A tryptophan, set in a loop between a proline and a histidine, was the most distinctive residue of this site on a Rieske domain-containing protein from Actinomycetes. The site also took in strands bearing both acidic and basic side chains, and a stretch near the C-terminus. A series of antibody Fv variants was ranked against it, each compared with the best design so far, the incumbent. Every structure and effect on binding described here is a prediction model's guess, presumably a sensible one, and none was measured.

The target, possibly one domain of the full protein: MLVLSFAVSGAGNCVTVEDMPYVYARSRLGSFVLPARCPHRGGPLHLATVEPDRARLVCPWHERASSVRRALSSGVPVVRNGNRATAVFPHEAGTPHHLTHRPLSADLAGKTLEDRS

The starting Fv: VH: EVQLVQSGAEVKKPGASVKVSCKASGYTFTSFIIHWVRQAPGQGLEWIGGIHPLESWTKYRQKFQGRVTMTADTSTSTVYMELSSLRSEDTAVYYCARKGLNVDTGNSIHALAVWGQGTLVTVSS VL: DVQVTQSPSSLSASVGDRVTITCRSSQSLVDDDGYLYLSWYLHKPGKAPQLLIYEASTRASGVPDRFSGSGSGTDFTLTISSLQPEDFATYYCMQLFGEPITFGQGTKVEIK

A model of the two together, with the target as the first chain:
């Protein structure tokens, strides 16, 4: 198992494991590790808006919603302590990975509904 | 109050460029795509493209690819649409628009609920 | 591209008439959860388009009860149950299911 620690926000908040970028989302649907690539055409899922009553993410590229369950098909376990997330990826230890920054939409950065208006 | 306010009418010659602005207020500017739609005289509504202001992600209808550029300025909450190599058939009213939001549920309204007032662009010799 | 086609292109009607406009899509506009990505707009010269109906049948805030939408899959209908003087306008359907976003060609409703 590959155990990685990364920022919740700011620099180093996106960990890429074997060409798949991941972020820690804080949303009205809960907090979880989110693949930052939309399953439809690989759009920037880290910029999605959330439909809380429908448990869906709206990818900005297609502006169609998809199920949170479909977006989270891998189910990466994670714990958060302050601005750090520690996640367990289903990869061998030593698997190549790197950290970058990706800005998150308000709905995925733990902001209130007022912030998205 | 969510509002989109556009720049004023433009008169241009064929071959010139035009840059129309759309200033957003009353919501978090970086949370929504701004779409651009036009209507030429005697014609229907036509989608041109859209921009997500966070990192300026853009999508353009193929017929406009290469002639249209959309940009965003987050410090002023303003998007711009620039159309180059103007032709007489580009004479139209240009609108910016945004999807709606159901404030009670927080769900998206999958339709263009908020519109700017429109900008007439006239291309004539 | 997803195409949407309206019928009729124009019509003449009197105040109080029931008006029906249809919109047909080249492919289904329903997502995996059963939501429909078809909306209807009213457009008058010199004014911005106004959203009337979204998700095929849901009235936008402030839209009078005389406007109703119905349909599923590929076939959609806008109905004005009793036409009022302010309803003489051009009506458009729009799909937001696929790229590019496309509008119907419009239906002009004129006073008889």
């Amino acid at each position: 198992m590959l155990v990685l620690s990364f920022a919740v926000s700011g620099a180093g908040n996106c960990v890429t494991v074997e060409d798949m970028p991941y972020v820690y989302a804080r949303s009205r649907l809960g907090s979880f590790v989110l693949p930052a690539r939309c399953p439809h055409r690989g759009g920037p899922l880290h910029l999605a808006t959330v439909e809380p009553d429908r448990a869906r993410l709206v990818c900005p590229w297609h502006e169609r919603a998809s199920s949170v369950r479909r977006a989270l098909s891998s189910g990466v376990p994670v714990v958060r302590n302050g601005n750090r997330a520690t996640a367990v990826f289903p990869h061998e230890a030593g698997t190549p990975h790197h950290l970058t920054h990706r800005p998150l939409s308000a709905d995925l950065a733990g902001k209130t509904l007022e912030d998205r208006s | 109050e969510v509002q989109l306010v556009q720049s004023g009418a433009e008169v241009k010659k064929p071959g010139a460029s035009v840059k129309v602005s759309c200033k957003a207020s009353g919501y978090t500017f970086t949370s929504f795509i701004i779409h651009w739609v036009r209507q030429a005289p005697g014609q229907g509504l036509e989608w041109i493209g859209g921009i997500h202001p966070l990192e300026s992600w853009t999508k353009y209808r193929q017929k406009f690819q290469g002639r249209v550029t959309m940009t965003a300025d987050t410090s002023t909450s303003t998007v711009y649409m620039e159309l180059s190599s103007l032709r007489s058939e580009d004479t139209a009213v240009y609108y910016c628009a945004r999807k709606g939001l159901n404030v009670d549920t927080g769900n998206s309204i999958h339709a263009l609920a908020v519109w700017g007032q429109g900008t007439l662009v006239t291309v004539s010799s | 591209d997803v195409q949407v086609t309206q019928s009729p292109s124009s019509l003449s009607a009197s105040v109080g008439d029931r008006v029906t406009i249809t919109c047909r899509s080249s492919q289904s506009l329903v997502d995996d959860d059963g939501y429909l990505y078809l909306s209807w707009y009213l457009h008058k010269p010199g004014k911005a388009p106004q959203l009337l109906i979204y998700e095929a049948s849901t009235r936008a805030s402030g839209v009078p009860d005389r406007f109703s939408g119905s349909g599923s899959g590929t076939d959609f209908t806008l109905t004005i149950s009793s036409l009022q003087p302010e309803d003489f306008a051009t009506y458009y359907c729009m799909q937001l299911f696929g790229e590019p976003i496309t509008f119907g060609q419009g239906t002009k409703v004129e006073i008889k």

Residues are numbered sequentially along each chain, without an antibody numbering scheme.

Round 1 combined heavy-chain K99N and L101H in CDR-H3. The lysine had rested against target E63 and hydrogen-bonded to its backbone, while the leucine touched target S117. The result was a predicted loss. The variant could not be placed reliably, but removing a positive charge beside a glutamate may have contributed.

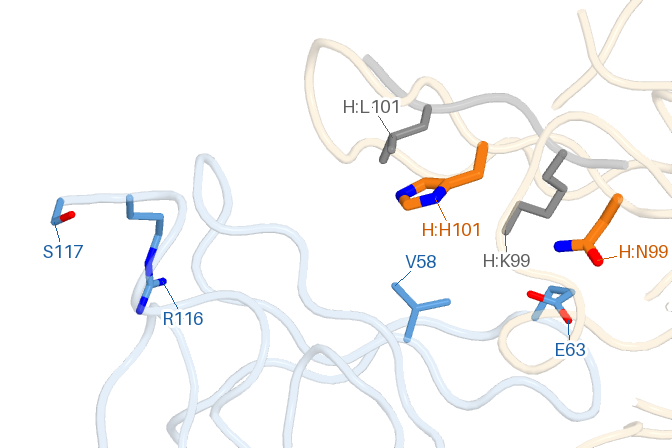
Heavy-chain K99N and L101H are shown with target V58, E63, R116 and S117, with old side chains in gray, new ones in orange and target residues in blue. In every panel, a dashed line is a polar contact in that particular model; the text counts only contacts that most of the models share.

Round 2 paired heavy-chain V103M, at a position with no consistent contact, with light-chain Y35E, whose tyrosine lay against target R54 and R56. This variant was less likely to bind, by the model, and its placement was uncertain. Although glutamate complements arginine in charge, it may have been a poor substitute for the ring's packing surface.

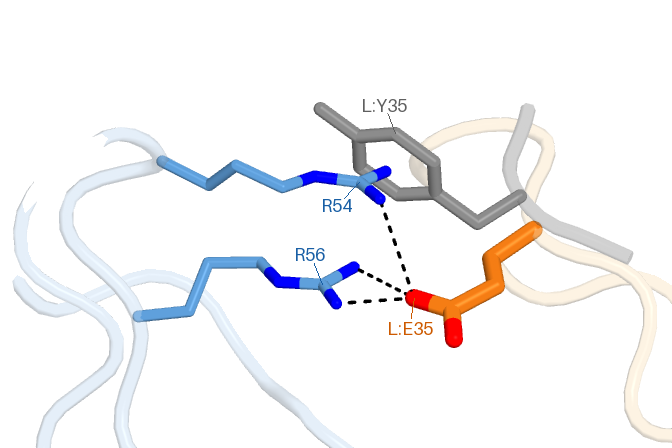
Light-chain Y35E is shown beside target R54 and R56.

In round 3, heavy-chain S108L replaced a CDR-H3 serine that touched target E51 and hydrogen-bonded to it through the serine's backbone. The mutation was predicted to be harmful. No dependable structure emerged; perhaps the loop, in this sequence background, could not accommodate the extra bulk.

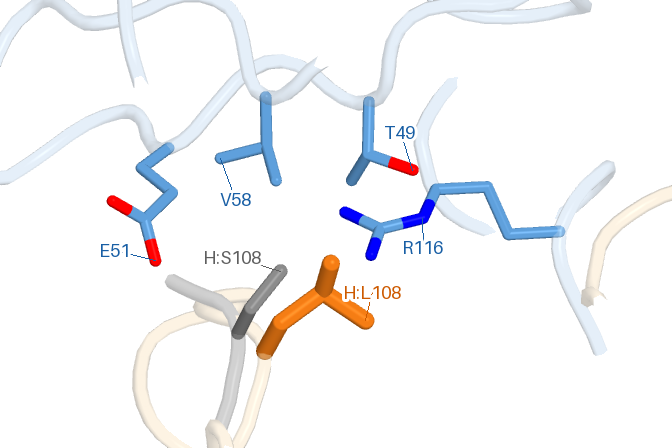
Heavy-chain S108L appears among target T49, E51, V58 and R116.

Round 4 brought heavy-chain L54M and light-chain D32Q. The CDR-H2 leucine had sat against target L47 and P103, and the CDR-L1 aspartate only grazed target R70. The pair was predicted to be harmless but offered no advantage, so the incumbent stayed. Methionine kept both hydrophobic contacts, and glutamine gained a hydrogen bond to R70, a reminder that an added contact need not improve a design.

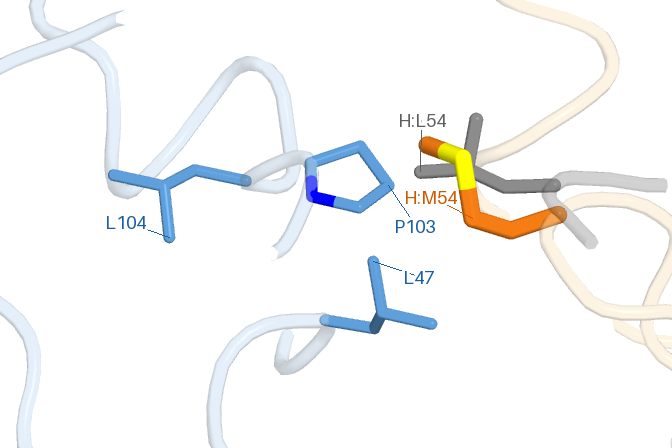
Heavy-chain L54M is drawn with target L47, P103 and L104.

Round 5 tested heavy-chain T28E in CDR-H1, where threonine touched target D115 and R116 and hydrogen-bonded to the D115 backbone. Predicted binding was essentially unchanged, and the mutation was not kept. Glutamate merely brushed target A106, and heavy-chain W57 and K59 lost contact with target P44 and W61, respectively. Those interactions were apparently dispensable here.

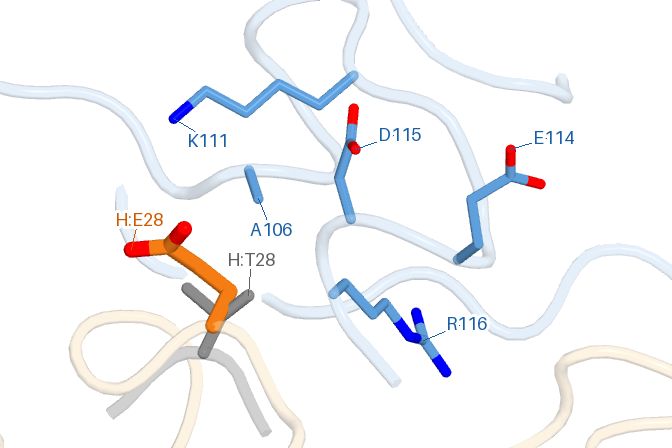
Heavy-chain T28E is shown near target A106, D115 and R116.

Round 6 joined heavy-chain S31E to light-chain Y35A. The serine had made glancing contact with target T49, A106, D115 and R116, and the tyrosine lay against target R54 and R56. A predicted loss followed, without a trustworthy structure. Alanine may have left too little packing surface, or glutamate may have been repelled by nearby target aspartates.

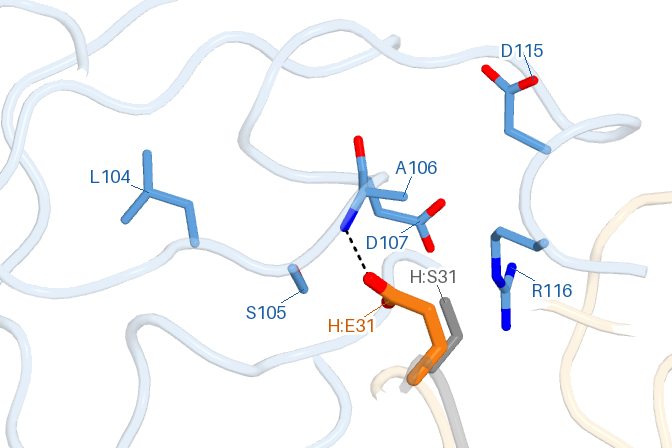
Heavy-chain S31E appears with target A106, D107, D115 and R116.

In round 7, light-chain F97L changed a CDR-L3 residue that leaned on target R64 and bonded to it through its own backbone. By the model, the variant was less likely to bind. Its geometry was unresolved, though an aromatic face can stack against arginine in a way that leucine cannot.

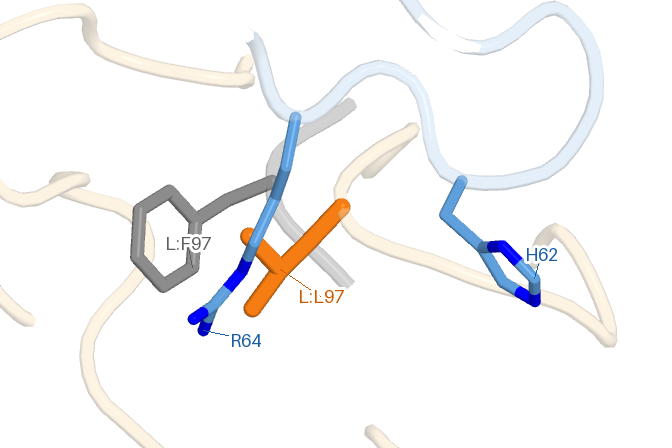
Light-chain F97L is drawn beside target H62 and R64.

Round 8 introduced heavy-chain I33V and L101R with light-chain Y35I. On the target, the original isoleucine touched P60 and E63, the leucine S117, and the tyrosine R54 and R56. Together they gave a predicted gain, and this variant replaced the starting design as incumbent. Heavy-chain R101 formed a salt bridge with target D107 and a hydrogen bond to the target V50 backbone. Heavy-chain V33 met target P60 and W61, while light-chain I35 stayed against target R54.

Nearby, heavy-chain K99 exchanged its bond to the target E63 backbone for a salt bridge, and heavy-chain S108 gained a hydrogen bond to target T49. Heavy-chain H35 lost its bond to E63, and light-chain Y37 its contact with target R64. The arginine's reach and charge offer an attractive explanation, but this round could not divide the credit among the mutations.

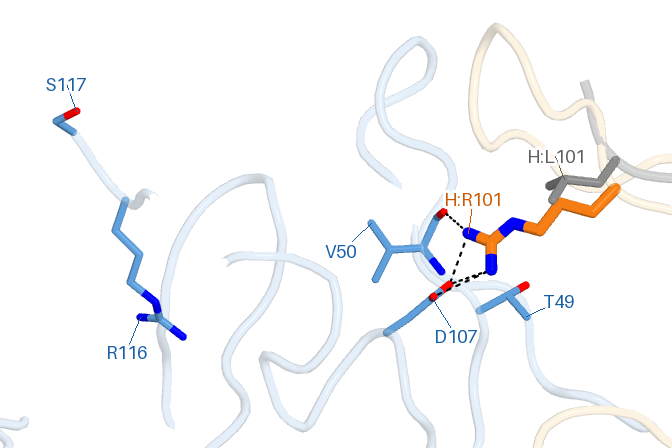
Heavy-chain L101R is shown with target T49, V50, D107, R116 and S117.

Round 9 combined heavy-chain T58F and N107K. The CDR-H2 threonine scarcely reached target W61, and the CDR-H3 asparagine rested on target E51. The predicted loss was large, and the complex could not be modelled with confidence. Lysine might seem suited to a glutamate neighbor, but its length or the nearby target R54 could have opposed it, and the bulky phenylalanine may also have mattered.

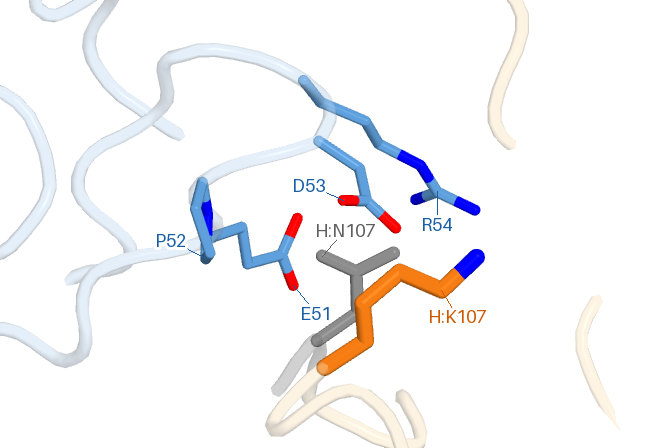
Heavy-chain N107K appears beside target E51, P52, D53 and R54.

Round 10 made heavy-chain T105R and N107Y along with light-chain Y37F. The threonine skimmed target P52 and D53, and the asparagine touched target E51. The light-chain tyrosine lay against target E63, hydrogen-bonding to its backbone and to target R56. The set was predicted to be very harmful. With no reliable structure, plausible causes include the missing light-chain hydroxyl and crowding by larger CDR-H3 side chains.

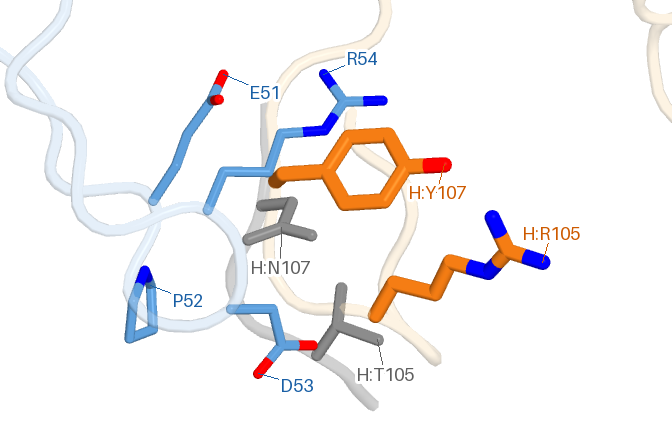
Heavy-chain N107Y and T105R are drawn with target E51, P52, D53 and R54.

In round 11, heavy-chain R101L accompanied heavy-chain N107Y. The arginine had linked target D107 and the V50 backbone, while the asparagine sat on target E51. The variant was far less likely to bind, by the model, and had no well-defined placement. Loss of the salt bridge and added bulk at heavy-chain position 107 were both reasonable suspects.

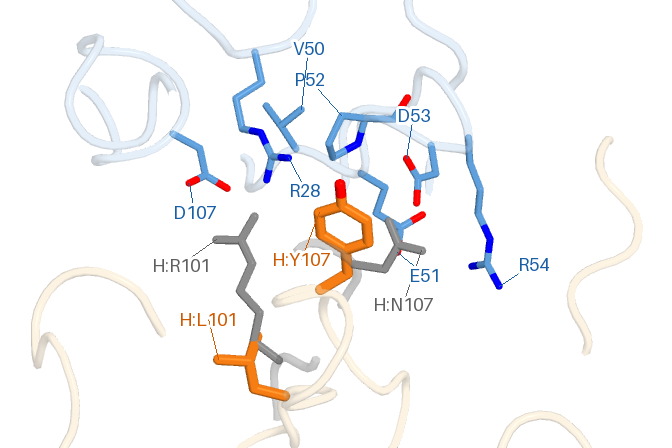
Heavy-chain N107Y and R101L are shown near target V50, E51, D53, R54 and D107.

Round 12 tested heavy-chain S31N alone, at a CDR-H1 serine that only grazed target A106. It was predicted to be helpful and was carried forward. Asparagine hydrogen-bonded to the backbones of target D115 and R116, and heavy-chain T28 bonded to the target S117 backbone, although heavy-chain R101 came close to the like-charged target R116. The amide probably reached polar groups that serine was too short to engage.

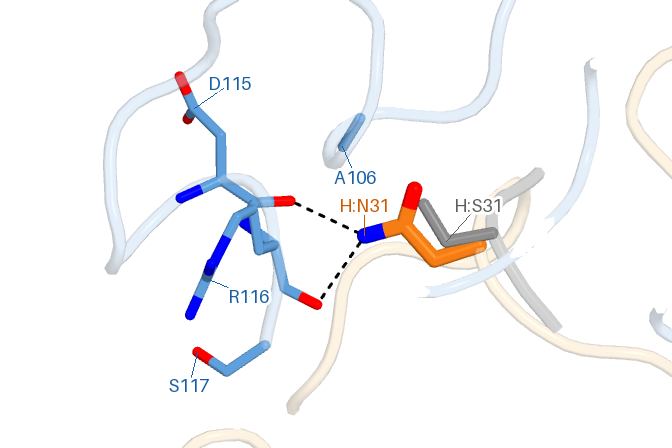
Heavy-chain S31N appears with target A106, D115, R116 and S117.

Round 13 applied heavy-chain S108L to this newer incumbent, in which the serine hydrogen-bonded to target T49 and, through its backbone, to target E51. This time it was predicted to be harmless, though not helpful, and the incumbent stood. The Fv shifted, with leucine lying across target T49, E51 and V58 and its backbone bonding to E51 and R54. Heavy-chain N31 engaged target T49 and A106 while releasing R116, and heavy-chain V33 and K59 parted from target W61. These changes may have cancelled out. The contrast with round 3 suggests that the cost of a mutation depends on the surrounding sequence.

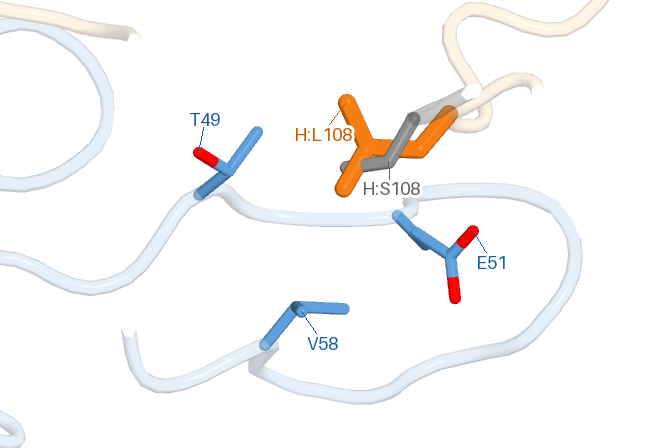
Heavy-chain S108L is drawn against target T49, E51 and V58.

Round 14 coupled heavy-chain N107D with S108L, replacing the asparagine on target E51 and the serine bonded to target T49 and E51. The outcome was a predicted gain, and both mutations entered the incumbent. Leucine made the same contacts as in round 13, and heavy-chain N31 again turned to target T49 and A106. Aspartate fitted against target E51, D53 and R54, hydrogen-bonded to the D53 and R54 backbones, and formed a salt bridge with R54. Since leucine alone had been neutral, the aspartate appeared to make the difference, at least with leucine beside it. Its bonds presumably outweighed repulsion from the acidic E51 and D53.

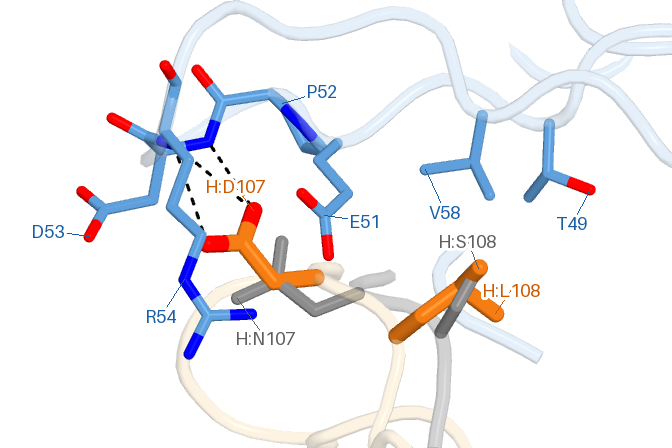
Heavy-chain N107D and S108L are shown with target T49, E51, D53, R54 and V58.

In round 15, heavy-chain N31S replaced an asparagine that now lay against target A106 and D107, bonding to their backbones, to the D107 side chain and, through its own backbone, to target T49. The mutation was predicted to be harmful. Serine barely reached T49 and A106, and heavy-chain H52 lost its bond to the target L47 backbone. New contacts elsewhere with target D115 and S117 evidently did not compensate, supporting the reading of round 12.

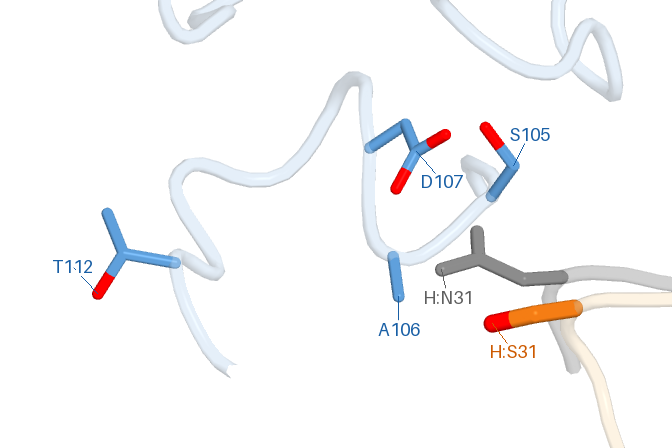
Heavy-chain N31S appears near target S105, A106, D107 and T112.

Round 16 tested heavy-chain D107Q, at the aspartate that paired with target R54 and bonded to the D53 and R54 backbones. A large predicted loss resulted. Glutamine still touched target E51 and D53 and kept the D53 backbone bond, but no longer engaged R54. Heavy-chain T105, L108 and H110 also lost interactions with target D53, R54 and R56, respectively. The short, charged side chain may therefore have helped position the whole loop.

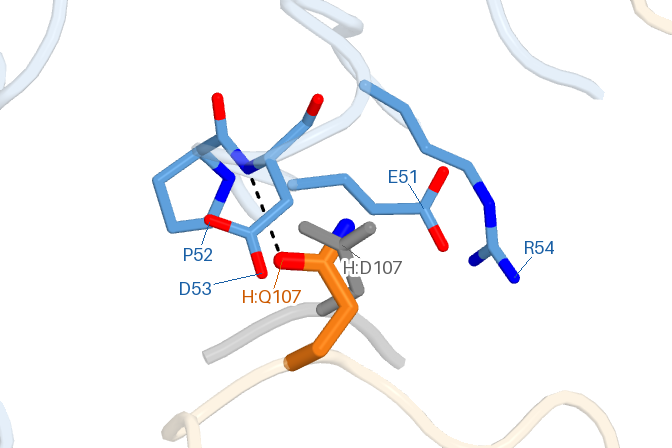
Heavy-chain D107Q is drawn beside target E51, P52, D53 and R54.

Round 17 paired heavy-chain V33L, at the valine on target P60, with heavy-chain D107L, at the aspartate against target E51, D53 and R54. By the model, this variant was much less likely to bind, and no credible arrangement emerged. Leucine could supply neither the aspartate's charge nor its side-chain hydrogen bonds, a likely cause, although crowding at P60 could have added to the loss.

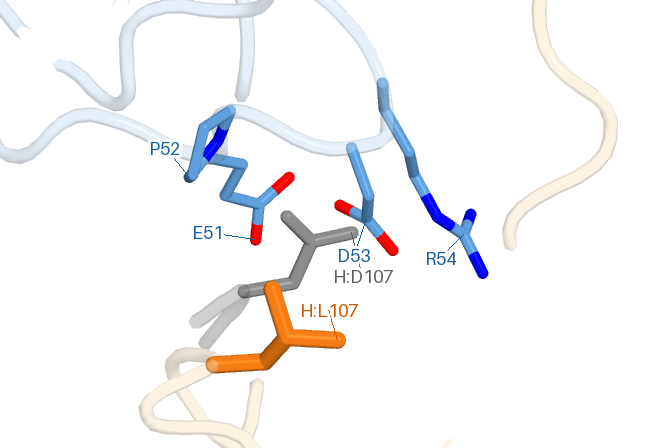
Heavy-chain D107L is shown with target E51, P52, D53 and R54.

The best design was thus the incumbent from round 14, carrying heavy-chain S31N, I33V, L101R, N107D and S108L with light-chain Y35I. It was far more likely to bind than the starting design, by the model, and its interface was predicted with confidence.

Its sequence: VH: EVQLVQSGAEVKKPGASVKVSCKASGYTFTNFVIHWVRQAPGQGLEWIGGIHPLESWTKYRQKFQGRVTMTADTSTSTVYMELSSLRSEDTAVYYCARKGRNVDTGDLIHALAVWGQGTLVTVSS VL: DVQVTQSPSSLSASVGDRVTITCRSSQSLVDDDGILYLSWYLHKPGKAPQLLIYEASTRASGVPDRFSGSGSGTDFTLTISSLQPEDFATYYCMQLFGEPITFGQGTKVEIK

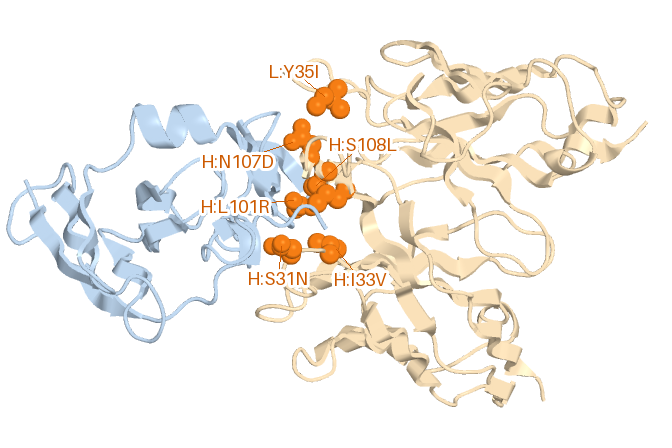
The whole final complex is shown with the target in pale blue, the binder in pale orange and the side chains that differ from the start as orange spheres.

For this target, the predictions favored polar side chains of the appropriate length, most clearly aspartate at heavy-chain 107, facing target R54 and the adjoining backbone, and asparagine at heavy-chain 31, facing target A106 and D107. Arginine at heavy-chain 101, paired with target D107, was favored as part of a set with valine at heavy-chain 33 and isoleucine at light-chain 35. Leucine at heavy-chain 108 covered target T49 and V58, but featured in a gain only alongside the neighboring aspartate.

Around these positions, the modelled interface placed light-chain D31, D33 and E55 against the target's basic R54 and R56, heavy-chain K99 and H110 against target E63 and E51, and heavy-chain L54 and W57 over the hydrophobic patch of target P44, L47, W61 and P103. Heavy-chain 28 and 54 and light-chain 32 tolerated the substitutions tried. The predictions argued against longer or bulkier residues at heavy-chain 107, serine at heavy-chain 31 and, in the starting background, leucine in place of light-chain F97. Less firmly, because the mutations came in groups, they discouraged glutamate at heavy-chain 31, removing the positive charge at heavy-chain 99 or 101, tiny or acidic residues at light-chain 35, and loss of the light-chain Y37 hydroxyl.